Substitutions in a Minibinder Against H/ACA Ribonucleoprotein Complex Subunit 2

The binder covered a helical patch and neighboring loops on H/ACA ribonucleoprotein complex subunit 2 from jawed vertebrates. This surface combined exposed hydrophobic side chains with acidic ones, and two helices of the 75-residue binder lay against it. All structures and binding effects were computed, and none was tested by experiment.

Target sequence: MTKVKKEKVSEEGEEAGTGGTDRSYQELIAHLNPIAQPLASKKLSKKLYKCVKKAAKVKNIRRGVKEVQKFINKGEKGIVVMAGDTLPIDVYSHLPVMCEDRSLPYAYIPSKVDLGSSAGSKRPTCVILIKPHEEYQEAYDECLQEVSSLPKPL

Starting binder sequence: NEEIRRLIIYLKYFIKRIIRVLKDKRRELERLLRNPDDSEEIREKIREVREEIIRYKRMLRRKERILEELERELQ

Co-folded model of the target and the binder:
Amino acid sequence: MTKVKKEKVSEEGEEAGTGGTDRSYQELIAHLNPIAQPLASKKLSKKLYKCVKKAAKVKNIRRGVKEVQKFINKGEKGIVVMAGDTLPIDVYSHLPVMCEDRSLPYAYIPSKVDLGSSAGSKRPTCVILIKPHEEYQEAYDECLQEVSSLPKPL
Amino acid sequence: NEEIRRLIIYLKYFIKRIIRVLKDKRRELERLLRNPDDSEEIREKIREVREEIIRYKRMLRRKERILEELERELQ
Repeated sequence: MTKVKKEKVSEEGEEAGTGGTDRSYQELIAHLNPIAQPLASKKLSKKLYKCVKKAAKVKNIRRGVKEVQKFINKGEKGIVVMAGDTLPIDVYSHLPVMCEDRSLPYAYIPSKVDLGSSAGSKRPTCVILIKPHEEYQEAYDECLQEVSSLPKPL
Repeated sequence: NEEIRRLIIYLKYFIKRIIRVLKDKRRELERLLRNPDDSEEIREKIREVREEIIRYKRMLRRKERILEELERELQ
């Protein structure tokens, strides 16, 4: 009655549901309002979260609507990442207008919780500006290229 | 065509936000012009806000033209 022969039987019931990661993304995007465009794919969202994490470690992000808005007005360069599940959407719906005015690349990701977590915060975060920096230049350039090529509904 | 209808909804909302931003900028300009302080800092802010208003007006006209085109496509 030792730990013999238990290994095969106990795993069968729960492993069948492991394909849920794509469904989780689909569930997140189902509740986004129409102004949450352009929307990053699942792949691009993960790249953006990684870039935010790297930038946060060297204190090269701006977070929150007021701080991001202030830095856009100063002519800051960067990538603006917004969370599409922030309610009410009017809190930051002026930011896409400001980004288009300044030709700043921007994209929505589906989850303010995930965006906040990527920056090391326990609180949800609705918007982050990622500044360019040599420490993570390759990751930044990849994100910049992909965000810039997202189709914009114009 | 459902894709065109979705884009129309998006553009109408975006246009509404541009109009709101313009209204707020015009109020900001009005407040700056009534400020009796004639410092270089206030003059620079006035210049910046005036330039923003011009750019936002241009953006608004561009979006309105796109919206009109999309509405025509539904006919």

The binder's first helix faced the target's P34, I35, S93 and V97, while its second faced E100, D101, R102 and the terminal L154. Each candidate was made from, and compared with, the best design so far, called the parent sequence. Substituted residues always belonged to the binder.

1. Consider R55Q, in the second helix. R55 packed against the target's D101 and formed a salt bridge with it, close to the like-charged R102. Predicted affinity fell sharply relative to the parent sequence, and no reliable bound structure emerged. Attraction to D101 probably mattered more than repulsion from R102.

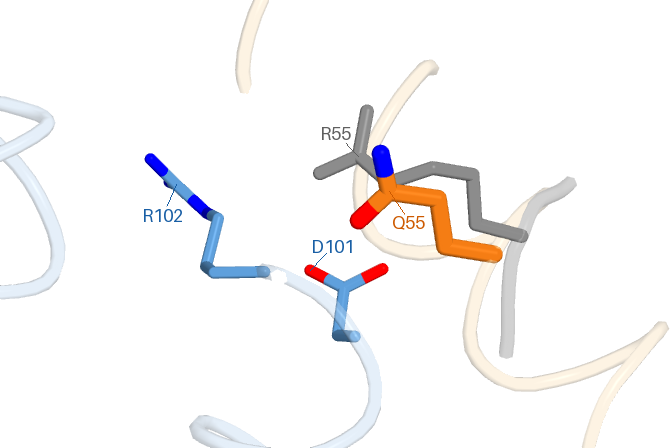
R55Q is overlaid on the parent's pose near D101 and R102, with the old side chain gray, the new one orange and target residues blue. These views use one predicted model apiece and draw its polar contacts as dashes; the text counts only contacts that most of the models share.

2. V21L changed a first-helix valine that only grazed the target's H94 and V97. Versus the parent sequence, it was predicted to bind far better. Leucine packed against both residues, its extra reach apparently filling a gap, although binder residues Y10 and K63 lost packing against target residues Q37 and L154, respectively. This candidate became the parent sequence.

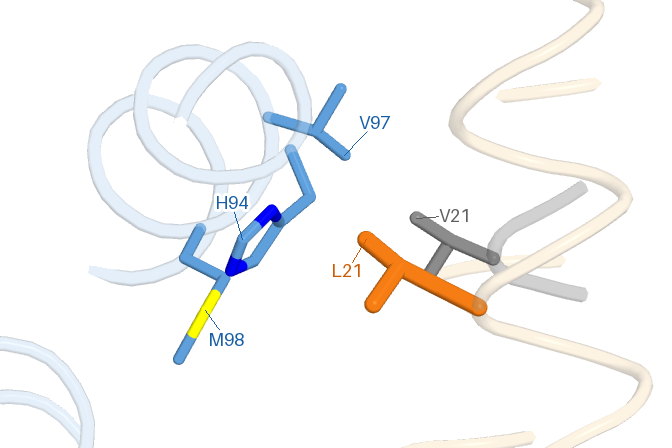
V21L is shown with the target's H94, V97 and M98.

3. F14Y/R55Q altered the ring resting on the target's P96, V97 and E100, along with the arginine paired with D101. The substitutions seemed to hurt modeled binding severely, leaving the placement uncertain. R55Q had been damaging alone, so little could be concluded about tyrosine.

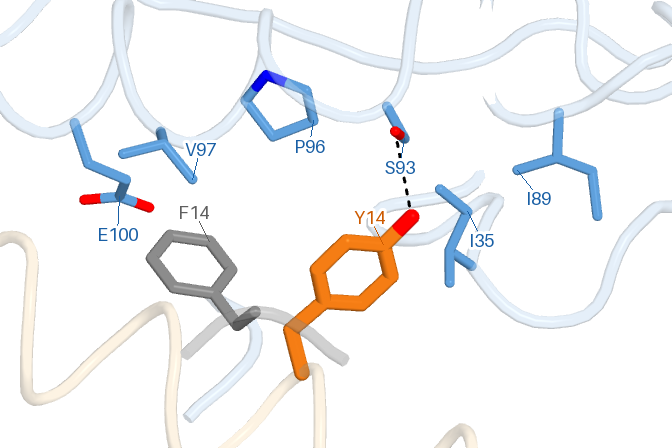
F14Y is shown with target residues including P96, V97 and E100.

4. F14N/R55M replaced the same ring and the same salt-bridging arginine. This candidate showed greatly reduced predicted binding and no dependable pose. Asparagine offered less hydrophobic surface and methionine no charge, and either loss could have been responsible.

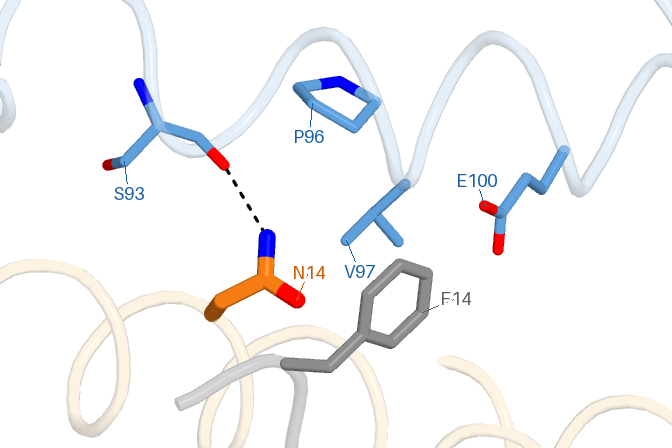
F14N is shown with the target's S93, P96, V97 and E100.

5. Consider R62L/K63R, in the second helix. R62 had no steady target contact, whereas K63 formed a salt bridge with the target's E100 and a hydrogen bond to the backbone of L154. Expected affinity dropped steeply, and the complex could not be modeled confidently. Arginine preserved the charge at 63 but may have fitted poorly; a cost from R62L was also possible.

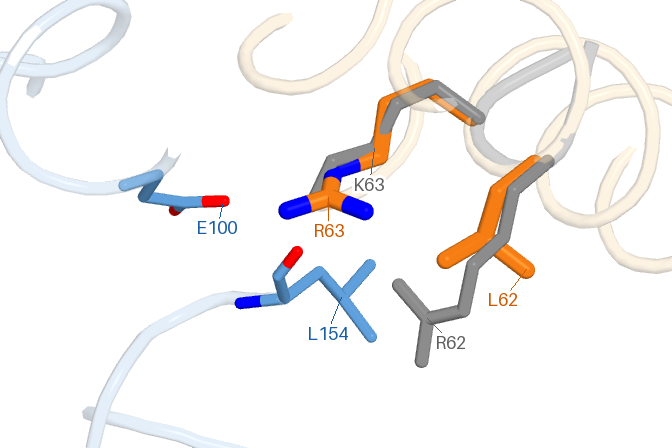
R62L/K63R is overlaid on the parent's pose beside the target's E100 and L154.

6. L11M/Y56K changed residues that packed against the target's L154 and D101, respectively. The candidate was predicted to bind far worse than the parent sequence. M11 made no steady contact, while K56 formed a salt bridge with D101. The new charge pair apparently could not make up for the lost packing.

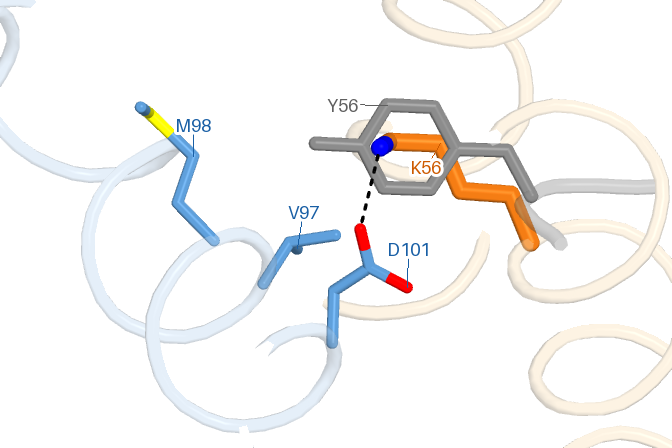
Y56K is shown with the target's V97, M98 and D101.

7. Y13F removed the hydroxyl from a first-helix tyrosine that packed against the target's I35, I89 and S93 and hydrogen-bonded to S93. It appeared roughly neutral for modeled binding. Phenylalanine retained the isoleucine contacts but lost S93, suggesting that the hydrogen bond added little. The parent sequence was kept.

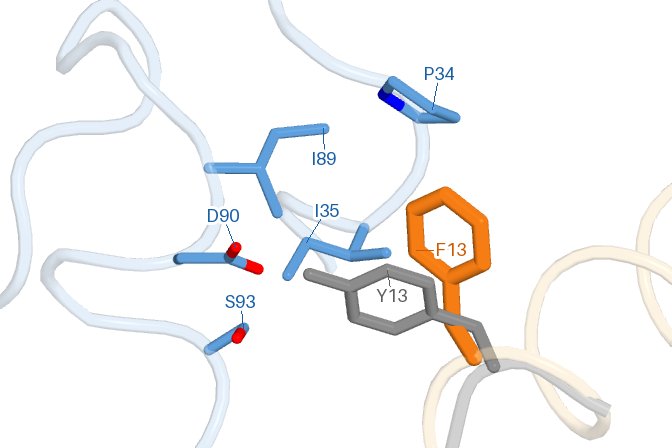
Y13F is shown with target residues including I35, I89 and S93.

8. L11F/K63S changed the leucine resting on the target's L154 and the lysine linking E100 with the L154 backbone. The variant showed much weaker predicted binding, with no trustworthy pose. Phenylalanine may have crowded the target's terminus, or short, neutral serine may have left E100 without a partner.

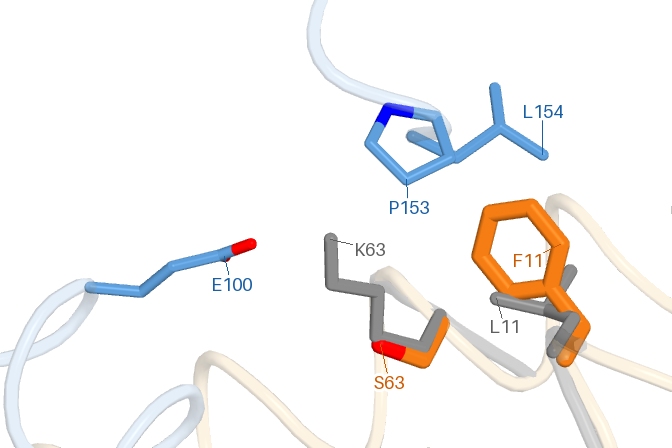
L11F/K63S is overlaid on the parent's pose near the target's E100, P153 and L154.

9. Consider Y13L, at the tyrosine touching the target's I35, I89 and S93. Predicted affinity was neither appreciably raised nor lowered, and the parent sequence stayed. Leucine packed against both isoleucines, so an aromatic ring seemed unnecessary here.

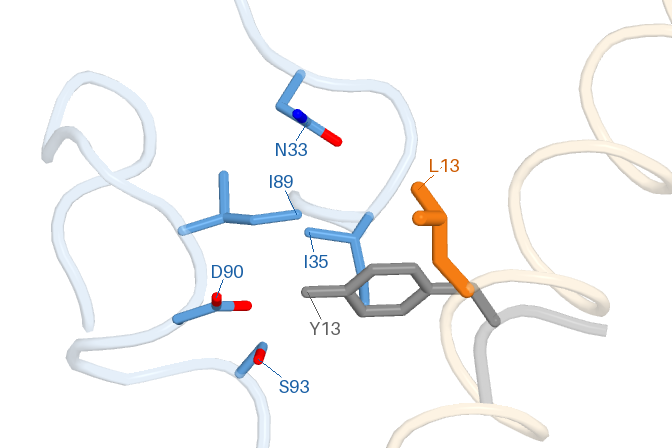
Y13L is shown with target residues including I35, I89 and S93.

10. E3T changed a glutamate near the binder's amino terminus that had no steady target contact. It was predicted to bind worse than the parent sequence. Threonine made no steady contact either, so the contacts did not explain the decline.

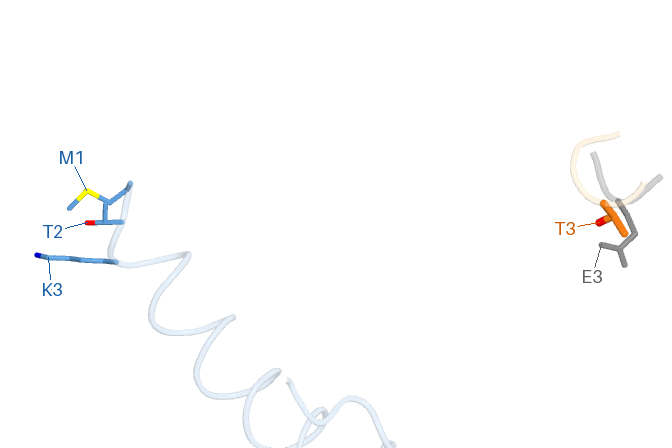
E3T is shown with the target's M1, T2 and K3.

11. R55M/R62D replaced the arginine paired with the target's D101 and another that had no regular partner. The pair seemed to harm computed binding greatly, and no reliable pose was found. Loss of the salt bridge was a likely cause, though adding negative charge against an acidic patch may have contributed.

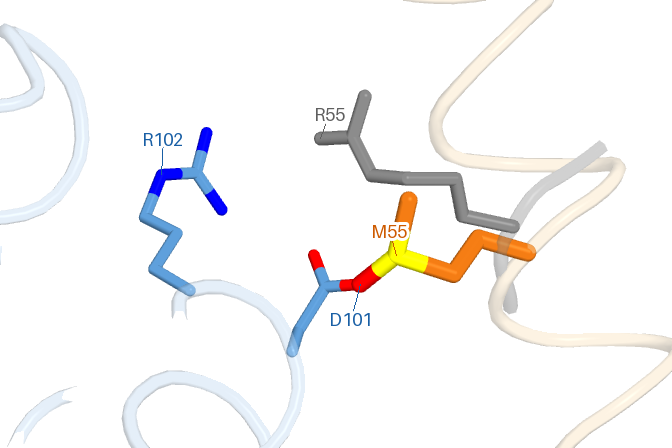
R55M is shown with the target's D101 and R102.

12. E3F/I18T changed the noncontacting glutamate and a first-helix isoleucine that packed against the target's V97. This variant showed sharply reduced predicted binding and an uncertain placement. Smaller, more polar threonine plausibly covered V97 poorly, but its effect was not separated from that of E3F.

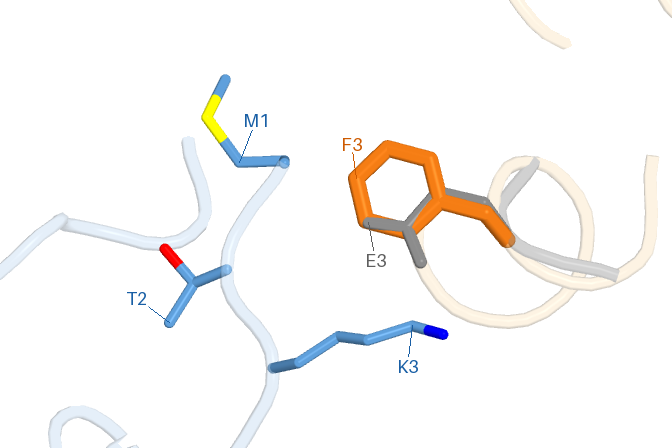
E3F is overlaid on the parent's pose near the target's M1, T2 and K3.

13. Consider R55Y, at the arginine bridging to the target's D101. Modeled affinity was greatly lowered, and no convincing complex formed. Tyrosine, like glutamine, could donate a hydrogen bond, but this apparently did not replace a positive charge.

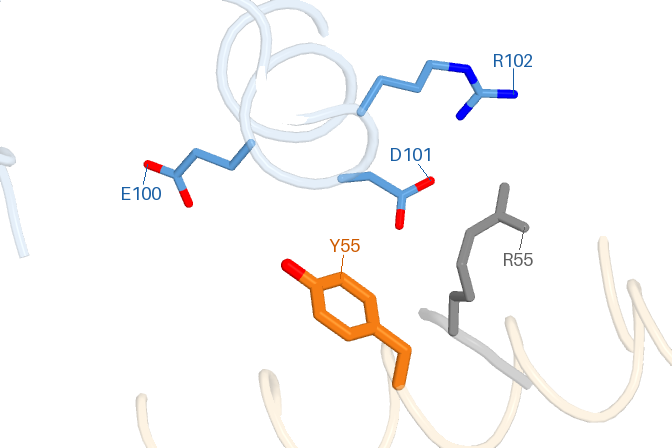
R55Y is shown with the target's E100, D101 and R102.

14. Y13M/R55S changed the tyrosine against the target's I35, I89 and S93, and the arginine paired with D101. Versus the parent sequence, it was expected to bind worse. M13 touched only I35, while S55 hydrogen-bonded to D101. That bond may have partly replaced the salt bridge, since the decline was milder than in the earlier candidates lacking R55.

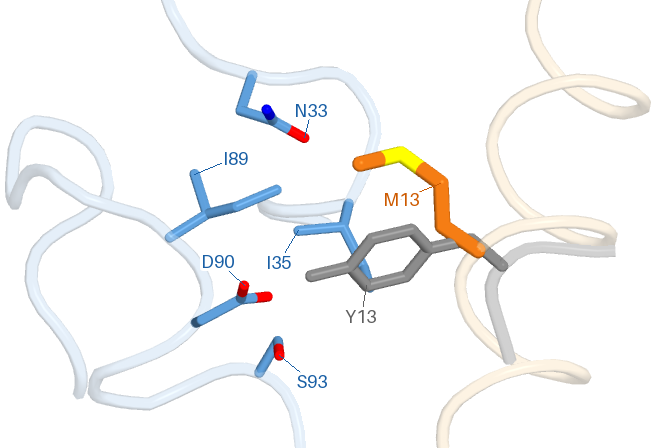
Y13M is shown with target residues including I35, I89 and S93.

15. E3K/R55L reversed the charge of a residue without steady contacts and replaced the partner of the target's D101. The combination seemed very harmful to predicted binding and gave no credible pose. Leucine could not pair with aspartate, and a positive charge added at position 3 did not rescue the design.

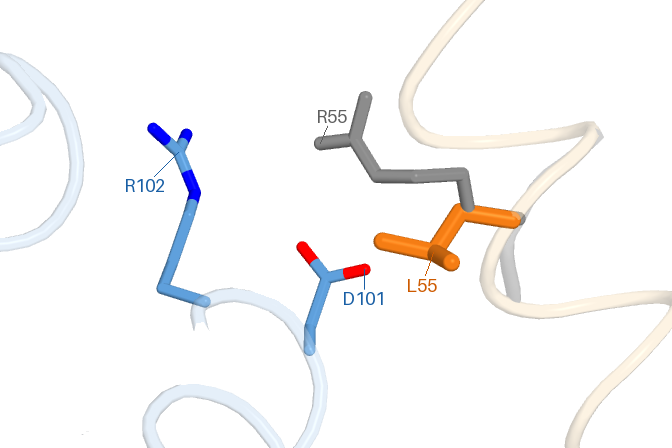
R55L is overlaid on the parent's pose beside the target's D101 and R102.

16. L21F enlarged the leucine packed against the target's H94 and V97. The variant showed greatly reduced computed binding. Phenylalanine kept those contacts and reached M98, and the binder's Y10 gained a hydrogen bond to the target's Y106, but the binder's E52 lost its salt bridge to R102. The ring was probably too bulky and shifted the interface.

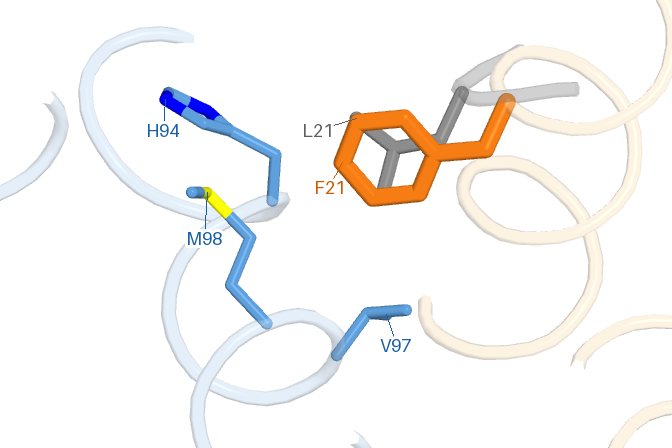
L21F is shown with the target's H94, V97 and M98.

17. Consider K63V/L70A, in the second helix. K63 bonded to the target's E100 and L154 backbone, while L70 had no steady contact. Predicted affinity fell greatly. V63 merely brushed L154, A70 remained out of contact, and the binder's F14 packed against L154 as its I66 ceased to. Losing the lysine's polar bonds was a likely cost, although L70A might also have weakened the binder's fold.

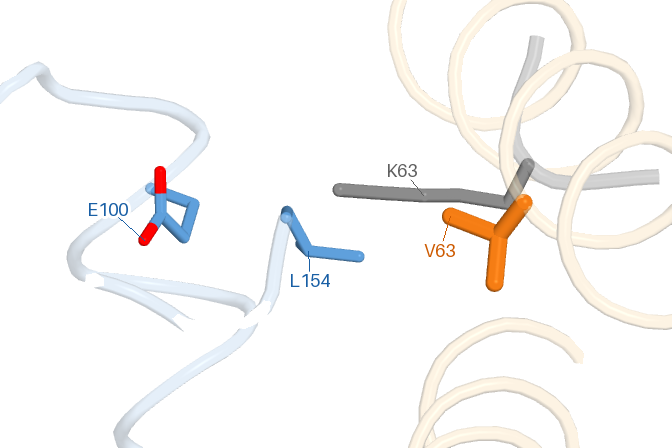
K63V is shown with the target's E100 and L154.

18. R6N/R17M changed two first-helix arginines. R6 had no steady contact; R17 formed a salt bridge with the target's D90 and both packed against and hydrogen-bonded to S93. The candidate was predicted to bind better and became the parent sequence. N6 made no steady contact, while M17 packed against S93 and H94. The binder's I9 also gained packing against P34, and its R20 a hydrogen bond to the D90 backbone. Nonpolar packing may have suited position 17, but neither substitution was tried alone.

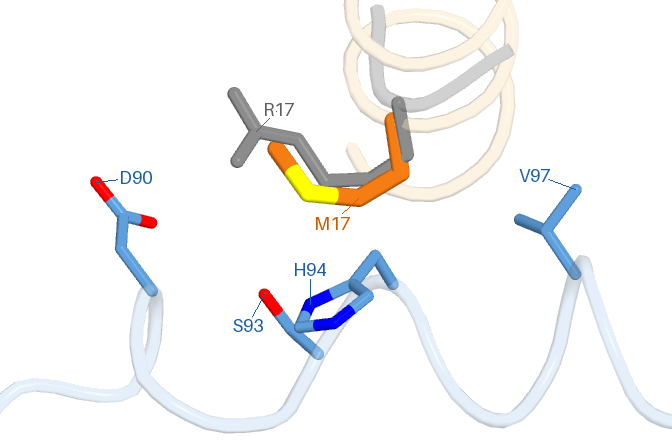
R17M is shown with the target's D90, S93, H94 and V97.

19. Y13H/F14M changed neighboring rings, Y13 then resting on the target's I35 and I89, and F14 on P96, V97 and E100. The pair seemed to help modeled binding and was carried forward. H13 kept the isoleucine contacts, packed against S93 and hydrogen-bonded to it. M14 only skimmed I35, S93 and V97, while the binder's L21 gained contact with M98. The smaller side chains may together have let the helix settle more closely.

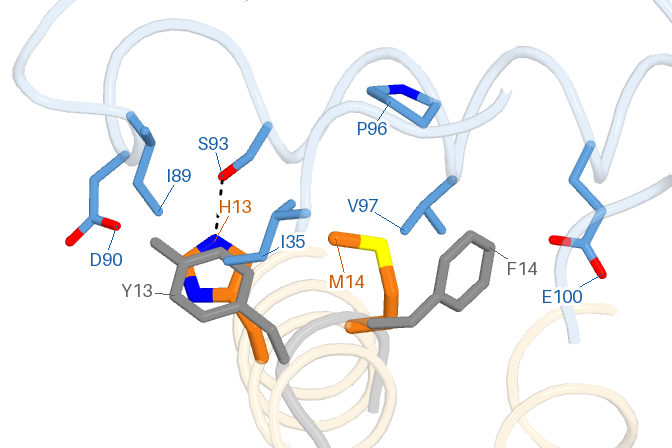
Y13H/F14M is shown with target residues including I35, I89, S93 and V97.

The best design was this last candidate, carrying R6N/Y13H/F14M/R17M/V21L. Its interface was modeled with confidence, and it was predicted to bind far better than the starting design.

Final binder sequence: NEEIRNLIIYLKHMIKMIIRLLKDKRRELERLLRNPDDSEEIREKIREVREEIIRYKRMLRRKERILEELERELQ

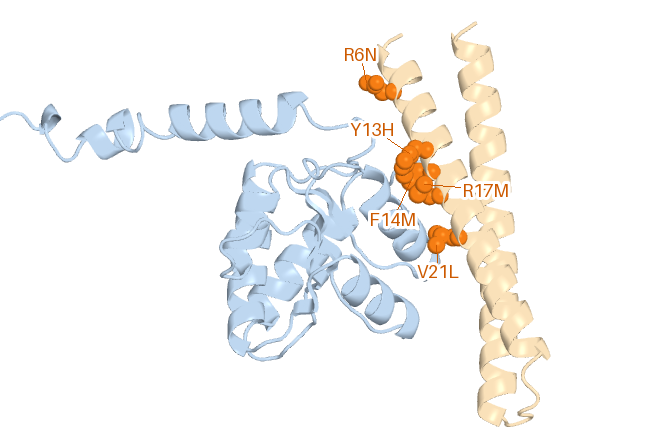
The final complex is shown with the target pale blue, the binder pale orange and the side chains differing from the start as orange spheres.

The predictions favored a binder that covered the target's S93, H94, V97 and M98 with moderately sized hydrophobic side chains: M17, I18 and especially L21, where valine appeared too short and phenylalanine too large. Against the target's I35 and I89, position 13 accepted tyrosine, phenylalanine or leucine, and histidine was favored in combination with M14.

Along the target's acidic edge, the models favored R55 for D101 and, on evidence from paired substitutions only, K63 for E100 and the L154 backbone. In the final design, binder residues E52 and K16 also paired with the target's R102 and D90, Y56 and M59 packed against D101, and L7 and L11 covered L154. The predictions argued against removing the charge at 55 or placing a bulky ring at 21 and, less directly, against replacing L11, I18, Y56 or K63.